# Reviewing a minibinder for the chaperone Tir

The binder covers a mixed surface on the molecular chaperone Tir from Burkholderiales: an exposed strand, a short helix and the loops nearby, where acidic side chains lie among hydrophobic ones. The structures and effects on binding described here all come from computation, not experiment.

Target sequence: MSRDRYVQLIGEVCSVVGLSDPDYIVETGAIEVEGFYIRFDHYEEKDPNGLYLTFHFGSVTAGRTLAVFRLMLEANLLIYAIDQAQMAVDSETGTAVLLVYLTMGEDLTGESLVGICNHYIEHGRYWQNNILQGTDEMFEGIASGNFNWIRA

Starting binder, 94 residues: GRRRDRKWRLAPDVEFEEEDGWIDVSVQDPRDLDDVDEDEEDLVREILEEVERQAERRYPDADFDFDYDDFSRSSEERNGSERIYLYARIRIRR

Predicted structure:
């Protein structure tokens, strides 16, 4: 049963990072890593083999919404599409999130899942510091489409 | 980077549900009340400060009176841990 696989993966994650209550994560999905809120979700009936990660990167500075949304769409095309991931916006709050889909295959381990989370946390730090919340001068310098360094 | 240098922690499970100028705010905190050093009032204040930060992110254009005294509190034993639960219904203005 793929719910058992999800529970096993969460247990492995907790073992890798030293968290003592995997049942809390199974119940709520709620984790914080270096100040970034992450949600783990598993939908046994809808998608039993899927694992959904939501990384909350933060709010968009007022007045740059269209430009930021354009960059998010460009990043989806140039970076995240191959990752089975996508930037999105919480419609109620305007908060930028990264949605990542993983198949819970035999090769996905607690250690690899921790690595995936840490990888996207680095993306979140770049988005937050340089695009979502930076000055207009800094933002306009980046808006020339220089996402190639994110992939490095 | 080294994985054990990254700060992973359990996060409060905070839910907001908006209806007709109000939000219902529900919180489950992962800490075991028997294991924390703080007294309960200090713990609740710490939790609600985080909830307020989350509310400000979720509703950045709204004004709301985030009054810590409006939160009802209860606790429940889950898997050998005593967890705190907080709930309030808060008016928001846009």
């Amino acid at each position: 049963m793929s719910r058992d696989r999800y529970v096993q993966l969460i247990g492995e994650v907790c073992s890798v990072v030293g968290l003592s209550d995997p049942d809390y994560i199974v119940e709520t999905g709620a984790i914080e890593v270096e100040g970034f809120y992450i949600r783990f979700d598993h939908y046994e009936e809808k998608d039993p083999n899927g694992l959904y990660l939501t990384f909350h990167f933060g709010s968009v500075t007022a007045g740059r919404t269209l430009a930021v949304f354009r960059l998010m769409l460009e990043a989806n095309l140039l970076i995240y599409a191959i990752d089975q991931a996508q930037m999105a916006v919480d419609s109620e709050t305007g908060t930028a999130v990264l949605l990542v889909y993983l198949t819970m295959g035999e090769d996905l381990t607690g250690e690899s899942l921790v690595g995936i989370c840490n990888h996207y946390i680095e993306h979140g730090r770049y988005w937050q510091n340089n695009i979502l919340q930076g000055t207009d001068e800094m933002f306009e310098g980046i808006a020339s489409g220089n996402f190639n360094w994110i992939r490095a | 980077g080294r994985r054990r240098d990254r700060k992973w922690r359990l996060a409060p499970d905070v839910e907001f549900e908006e209806e007709d100028g109000w939000i219902d705010v529900s919180v489950q905190d992962p800490r075991d009340l028997d294991d924390v050093d703080e007294d309960e009032e200090d713990l609740v204040r710490e939790i609600l400060e985080e909830v307020e930060r989350q509310a400000e992110r979720r509703y950045p254009d709204a004004d709301f009176d985030f009054d810590y005294d409006d939160f009802s509190r209860s606790s429940e034993e889950r898997n050998g841990s005593e967890r705190i639960y907080l709930y309030a219904r808060i008016r928001i203005r846009r």

Target residues carry the prefix Tir, and all others belong to the binder. Each trial is compared with the parent, the best design so far, and its replacements carry forward only if it improves on that parent.

## Trial 1: R3Y, A11Y, R83I

R3, in a loop, grazes Tir V16 and N118. A11 hydrogen-bonds through its backbone to Tir Y24 and A30 and packs on Tir A30, I31 and Y37. R83, in the fifth strand, forms salt bridges with Tir D21 and E27 and rests on Tir Y24.

The predicted binding call is no change. Y3 stays peripheral, Y11 adds packing on Tir E32, and I83 loses the salt bridges. R78 and N79 pick up Tir D21, which may compensate.

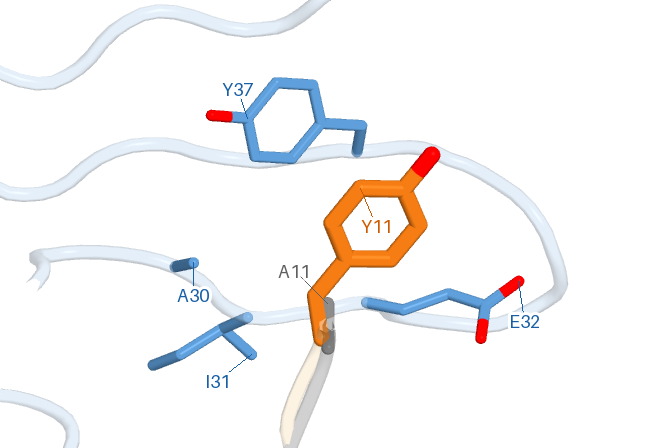
A11Y beside Tir A30, I31, E32 and Y37, with the old side chain gray, the new one orange and the target blue. Here and below, any dashes link polar atoms that lie close in one sampled model; only those that persist from model to model count as bonds in the text.

## Trial 2: R9K, Q28R, P30M

R9, in the first strand, pairs its backbone with Tir E32 and forms a salt bridge with it. Q28 and P30, in the third strand, pack on Tir Y24, and Q28 also hydrogen-bonds to Tir Y24 and E27.

The modelled consequence for complex formation is a large loss, with no reliable placement of the binder. Longer side chains may crowd Tir Y24, but no single replacement can be blamed.

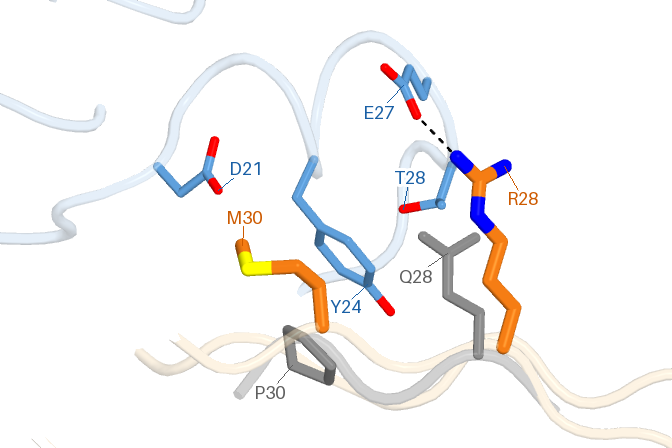
Q28R and P30M near Tir D21, Y24, E27 and T28.

## Trial 3: R57E

R57, on the binder's helix, only brushes Tir S59, T93 and T95. Predicted affinity stays flat. E57 is equally marginal, which probably explains why reversing the charge matters so little.

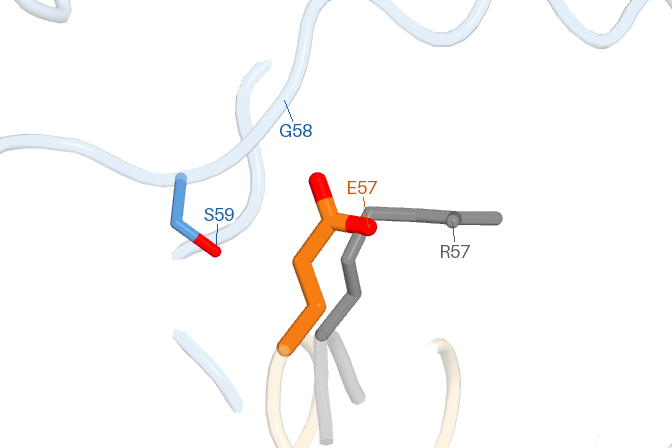
R57E beside Tir G58 and S59.

## Trial 4: E50M, R58S, R83S

On the helix, E50 sits near the like-charged Tir E32, while R58 forms a salt bridge with Tir E92 and packs on Tir T93. R83 bridges to Tir D21 and E27.

The computed call is a loss. M50 and S83 make no steady contact, and S58 only grazes Tir T93. Giving up both arginines' interactions plausibly outweighs any relief from repulsion.

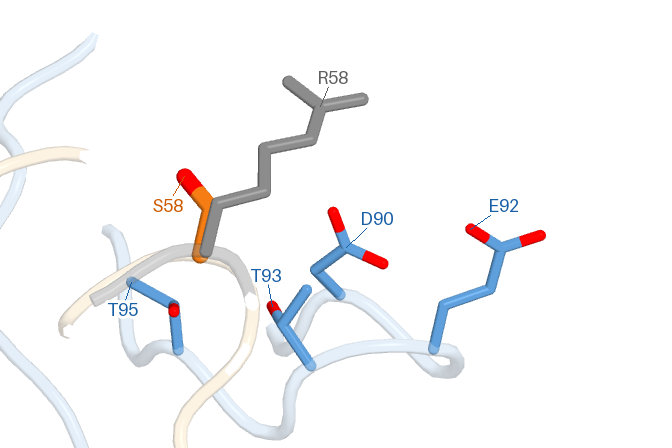
R58S near Tir D90, E92, T93 and T95.

## Trial 5: D39S

D39 lies in a loop with no lasting target contact. Complex formation is predicted to be about the same. S39 also stays clear of Tir, so its chemistry probably has little bearing on the interface.

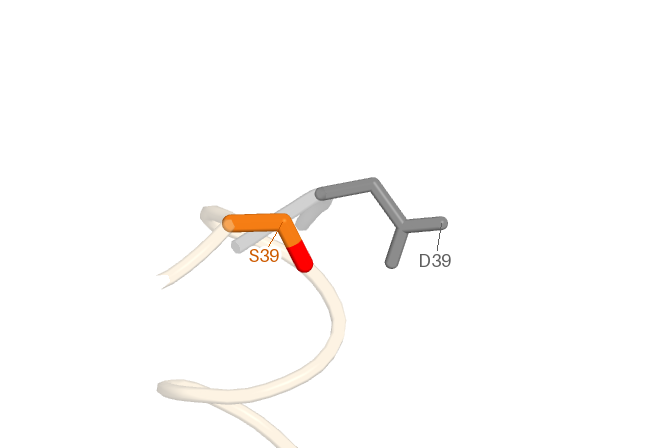
D39S, with no target residue close enough to draw.

## Trial 6: L10M

L10, in the first strand, packs on Tir L19, Y24 and I25. Modelled affinity holds level. M10 keeps these partners and reaches Tir D21, suggesting that a flexible hydrophobic chain can stand in for leucine.

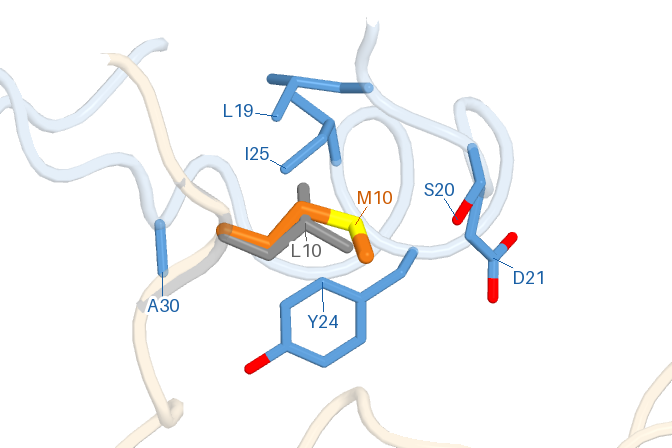
L10M among Tir L19, S20, D21, Y24, I25 and A30.

## Trial 7: L10V

The parent still has L10 against Tir L19, Y24 and I25. The predicted call is a large loss, and the complex has no dependable arrangement. Valine is shorter and branches next to the backbone, so it probably cannot fill the space that leucine and methionine reach.

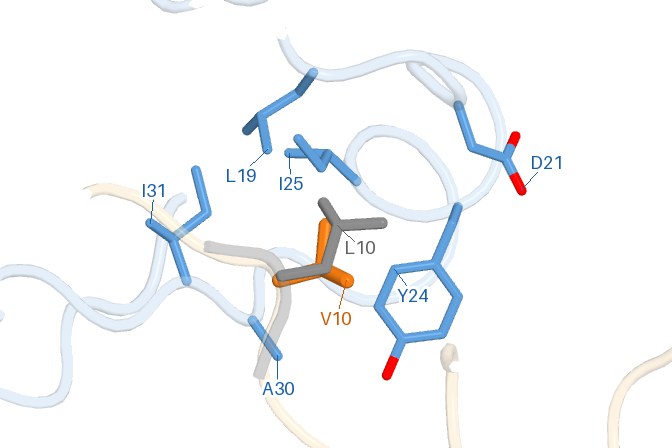
L10V with Tir L19, D21, Y24, I25, A30 and I31.

## Trial 8: K7G, R78K, R83Y

K7, in a loop, pairs its backbone with Tir E34. R78, in the fourth strand, forms a salt bridge with Tir E27, as R83 does with Tir D21 and E27.

The computed effect on complex formation is negligible. G7 keeps the backbone bond, and Y83 hydrogen-bonds to Tir D21 and packs on Tir Y24. K78 loses its bridge and R6 loses its own to Tir E34 and E122, so opposing effects may cancel.

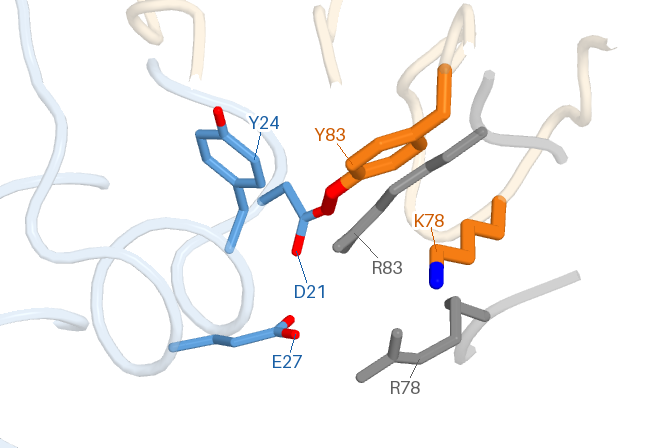
R83Y and R78K near Tir D21, Y24 and E27.

## Trial 9: K7G, D13P, R57L

K7 bonds to Tir E34, and R57 is peripheral. D13, in the second strand, packs on Tir T28 and makes a backbone hydrogen bond to Tir Y24.

Predicted affinity goes down, and the binder's position becomes uncertain. Proline could distort the strand, and changes at positions 7 and 57 have been tolerated, but this trial does not isolate D13P.

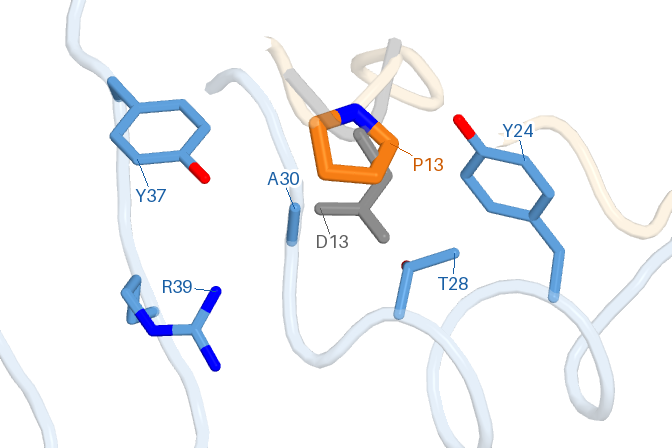
D13P near Tir Y24, T28, A30, Y37 and R39.

## Trial 10: R83Y

R83 lies on Tir Y24 and bridges to Tir D21 and E27. The modelled call is a gain, and R83Y carries forward.

Y83 packs on Tir D21 and Y24 and hydrogen-bonds to Tir D21, while R78 gains a salt bridge to that aspartate. A ring with a hydroxyl seems to suit this partly aromatic, partly acidic spot. In trial 8, the accompanying replacements apparently masked the benefit.

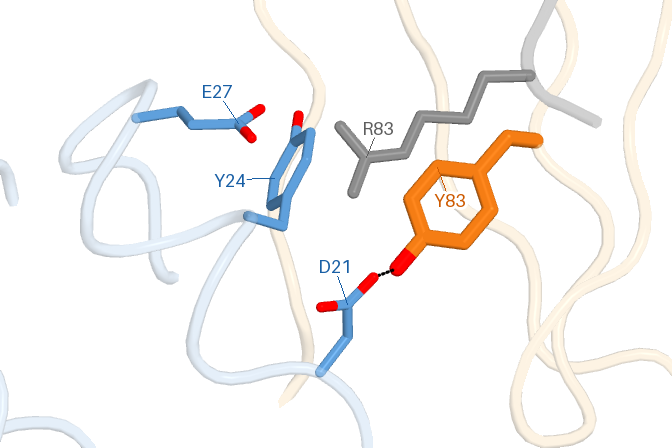
R83Y beside Tir D21, Y24 and E27.

## Trial 11: D13V, Q28L, P30A

D13 packs on Tir T28, and Q28 and P30 pack on Tir Y24. The backbones of D13 and Q28 also hydrogen-bond to Tir Y24.

Complex formation is predicted to improve, and all three replacements enter the parent. Each keeps its packing partner, though V13 loses the backbone bond. Nonpolar side chains may sit better around the tyrosine, and removing D13 takes negative charge away from an acidic surface. The credit cannot be divided.

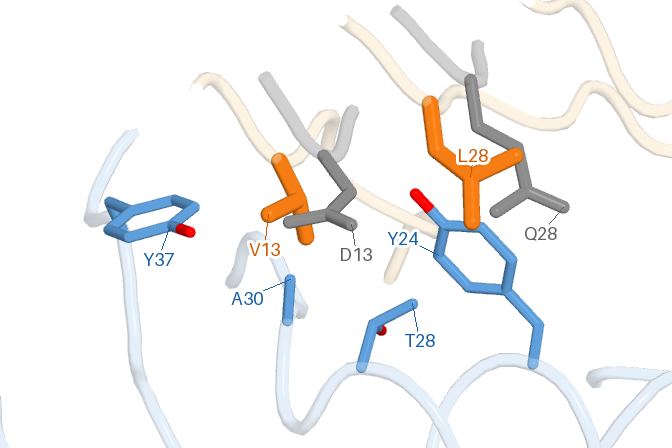
D13V and Q28L near Tir Y24, T28, A30 and Y37.

## Trial 12: W8R

W8, in the first strand, packs into a hydrophobic patch of Tir V13, V17, I31, V33, V114 and C117. Computed affinity falls steeply, and no credible complex emerges. The likely cost is burying a charge among nonpolar side chains.

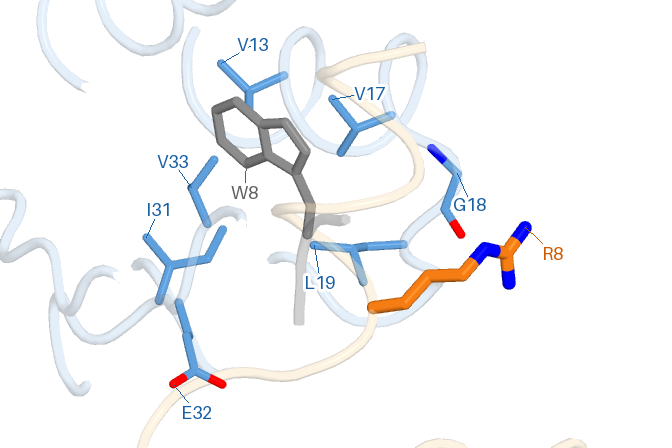
W8R laid onto the parent's pose, among Tir V13, V17, G18, L19, I31, E32 and V33.

## Trial 13: L10Y

In this parent, L10 packs on Tir Y24 and I25. The predicted call is a gain, so L10Y is kept. Y10 also packs on Tir L19 and hydrogen-bonds to the backbone of Tir D21. Tyrosine appears to supply the reach valine lacks, plus a polar tip for the target's loop.

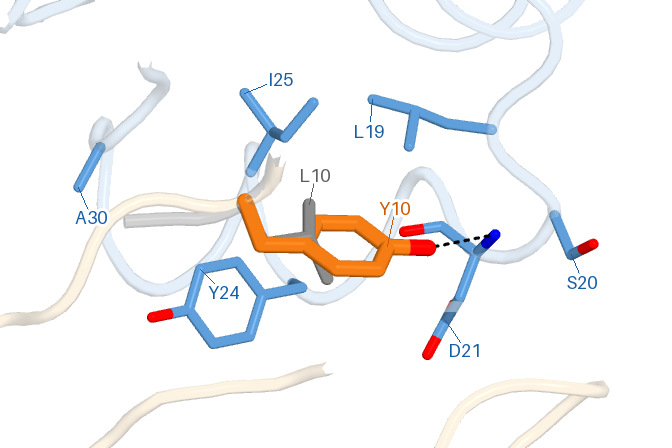
L10Y among Tir L19, S20, D21, Y24, I25 and A30.

## Trial 14: R3S, K7G, R78K

R3 now has no steady contact, K7 skims Tir E32, V33 and E34, and R78 bridges to Tir E27.

The modelled consequence for complex formation is a loss. S3 stays clear and G7 bonds to the backbone of Tir E34, but K78 loses the bridge and R6 loses contact with Tir E34 and E122. This echoes trial 8, suggesting that K7G, R78K or both carry a cost.

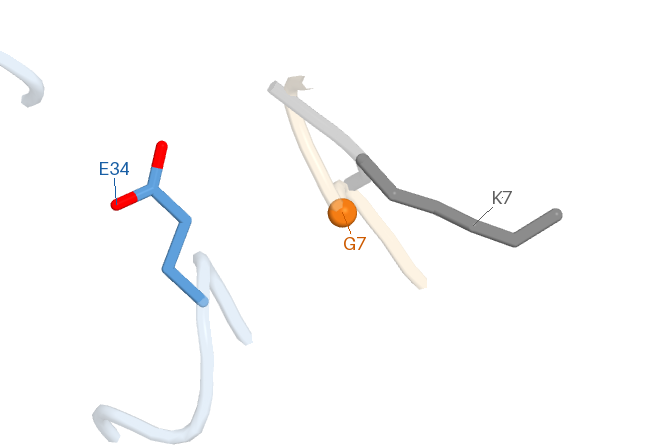
K7G beside Tir E34.

## Trial 15: W8V, Q54R, S81A

W8 occupies the hydrophobic patch. Q54, on the helix, has no steady contact, and S81, in the fifth strand, brushes Tir S20 and D21.

Predicted affinity goes up, and all three carry forward. V8 packs on Tir V17, L19, I31 and V33, while R54 and A81 only graze Tir Y37 and D21, respectively. Elsewhere, Y10 bonds to the backbone of Tir S20 and D32 packs on Tir L19. A smaller hydrophobic residue may let the binder settle against this loop, though W8V is not tested alone.

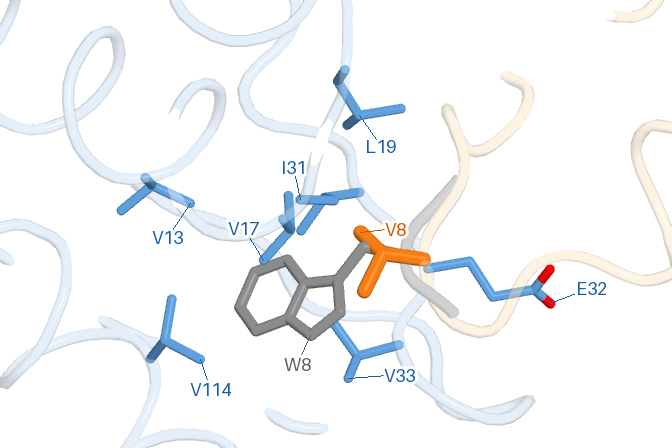
W8V among Tir V13, V17, L19, I31, E32, V33 and V114.

## Trial 16: L28I, D29I, D32I

All three sit in the third strand. L28 packs on and bonds to Tir Y24, which D29 grazes. D32 packs on Tir L19 and S20 and hydrogen-bonds to the side chain and backbone of Tir S20.

The computed call is a large loss. I28 hardly reaches Tir Y24, I29 makes no steady contact, and I32 keeps only Tir L19. Lost hydrogen bonds and poorer packing on the tyrosine could both contribute.

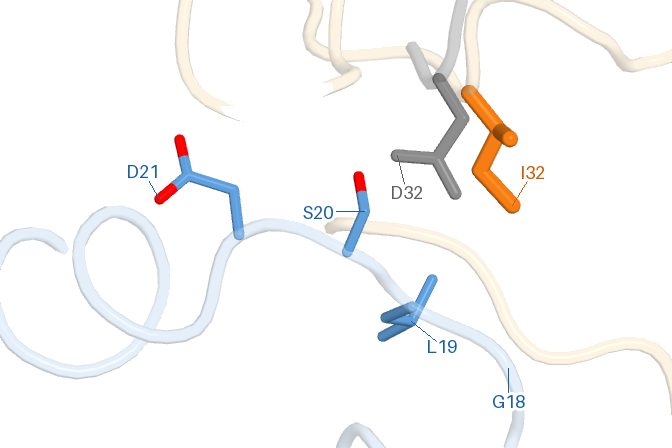
D32I beside Tir G18, L19, S20 and D21.

## Trial 17: R57E

R57 brushes Tir S59, E92, T93 and T95. Complex formation is predicted to be essentially unchanged, and the parent stays. E57 hydrogen-bonds to Tir S59, but an exposed bond at the rim probably adds little.

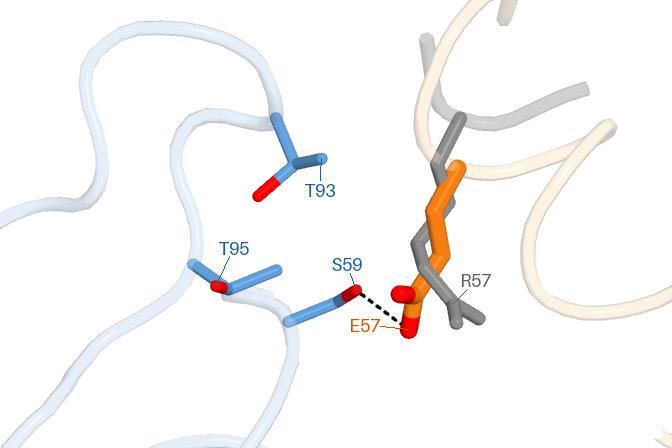
R57E near Tir S59, T93 and T95.

## The resulting design

The best design comes from trial 15 and carries W8V, L10Y, D13V, Q28L, P30A, Q54R, S81A and R83Y. It is predicted to bind far better than the start, with a confidently modelled interface.

Final sequence: GRRRDRKVRYAPVVEFEEEDGWIDVSVLDARDLDDVDEDEEDLVREILEEVERRAERRYPDADFDFDYDDFSRSSEERNGAEYIYLYARIRIRR

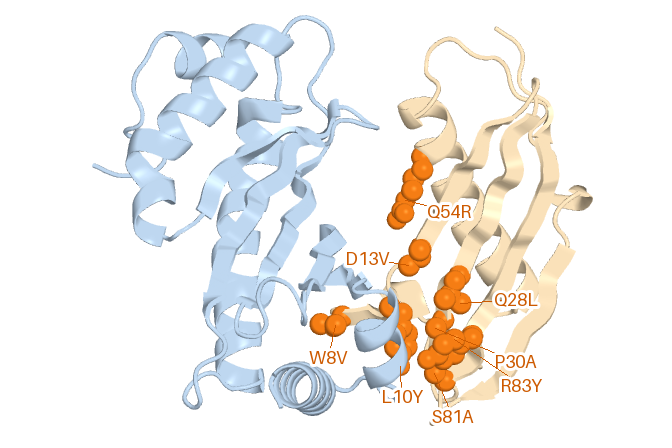
The final complex, with Tir pale blue, the binder pale orange and side chains that differ from the start as orange spheres.

## What Tir wants from a binder

The predictions favor a first strand that pairs with Tir E32 and E34 through the backbones of positions 9 and 7, with R9 adding a salt bridge. Position 8 needs a hydrophobic side chain against Tir V17, I31 and V33, and valine is enough. Position 10 needs reach, with tyrosine the best tried.

Around Tir Y24, they favor Y10 and Y83, which combine packing with hydrogen bonds to the loop at Tir D21, and the nonpolar set V13, L28 and A30. D32 at Tir S20, R58 at Tir E92 and R78 at Tir E27 look worth keeping, although none is changed alone. Positions 39 and 57 appear permissive.

The clearest things to avoid are arginine at position 8 and valine at position 10. Grouped replacements also caution against proline at 13, long side chains at 28 and 30, and isoleucines at 28, 29 and 32.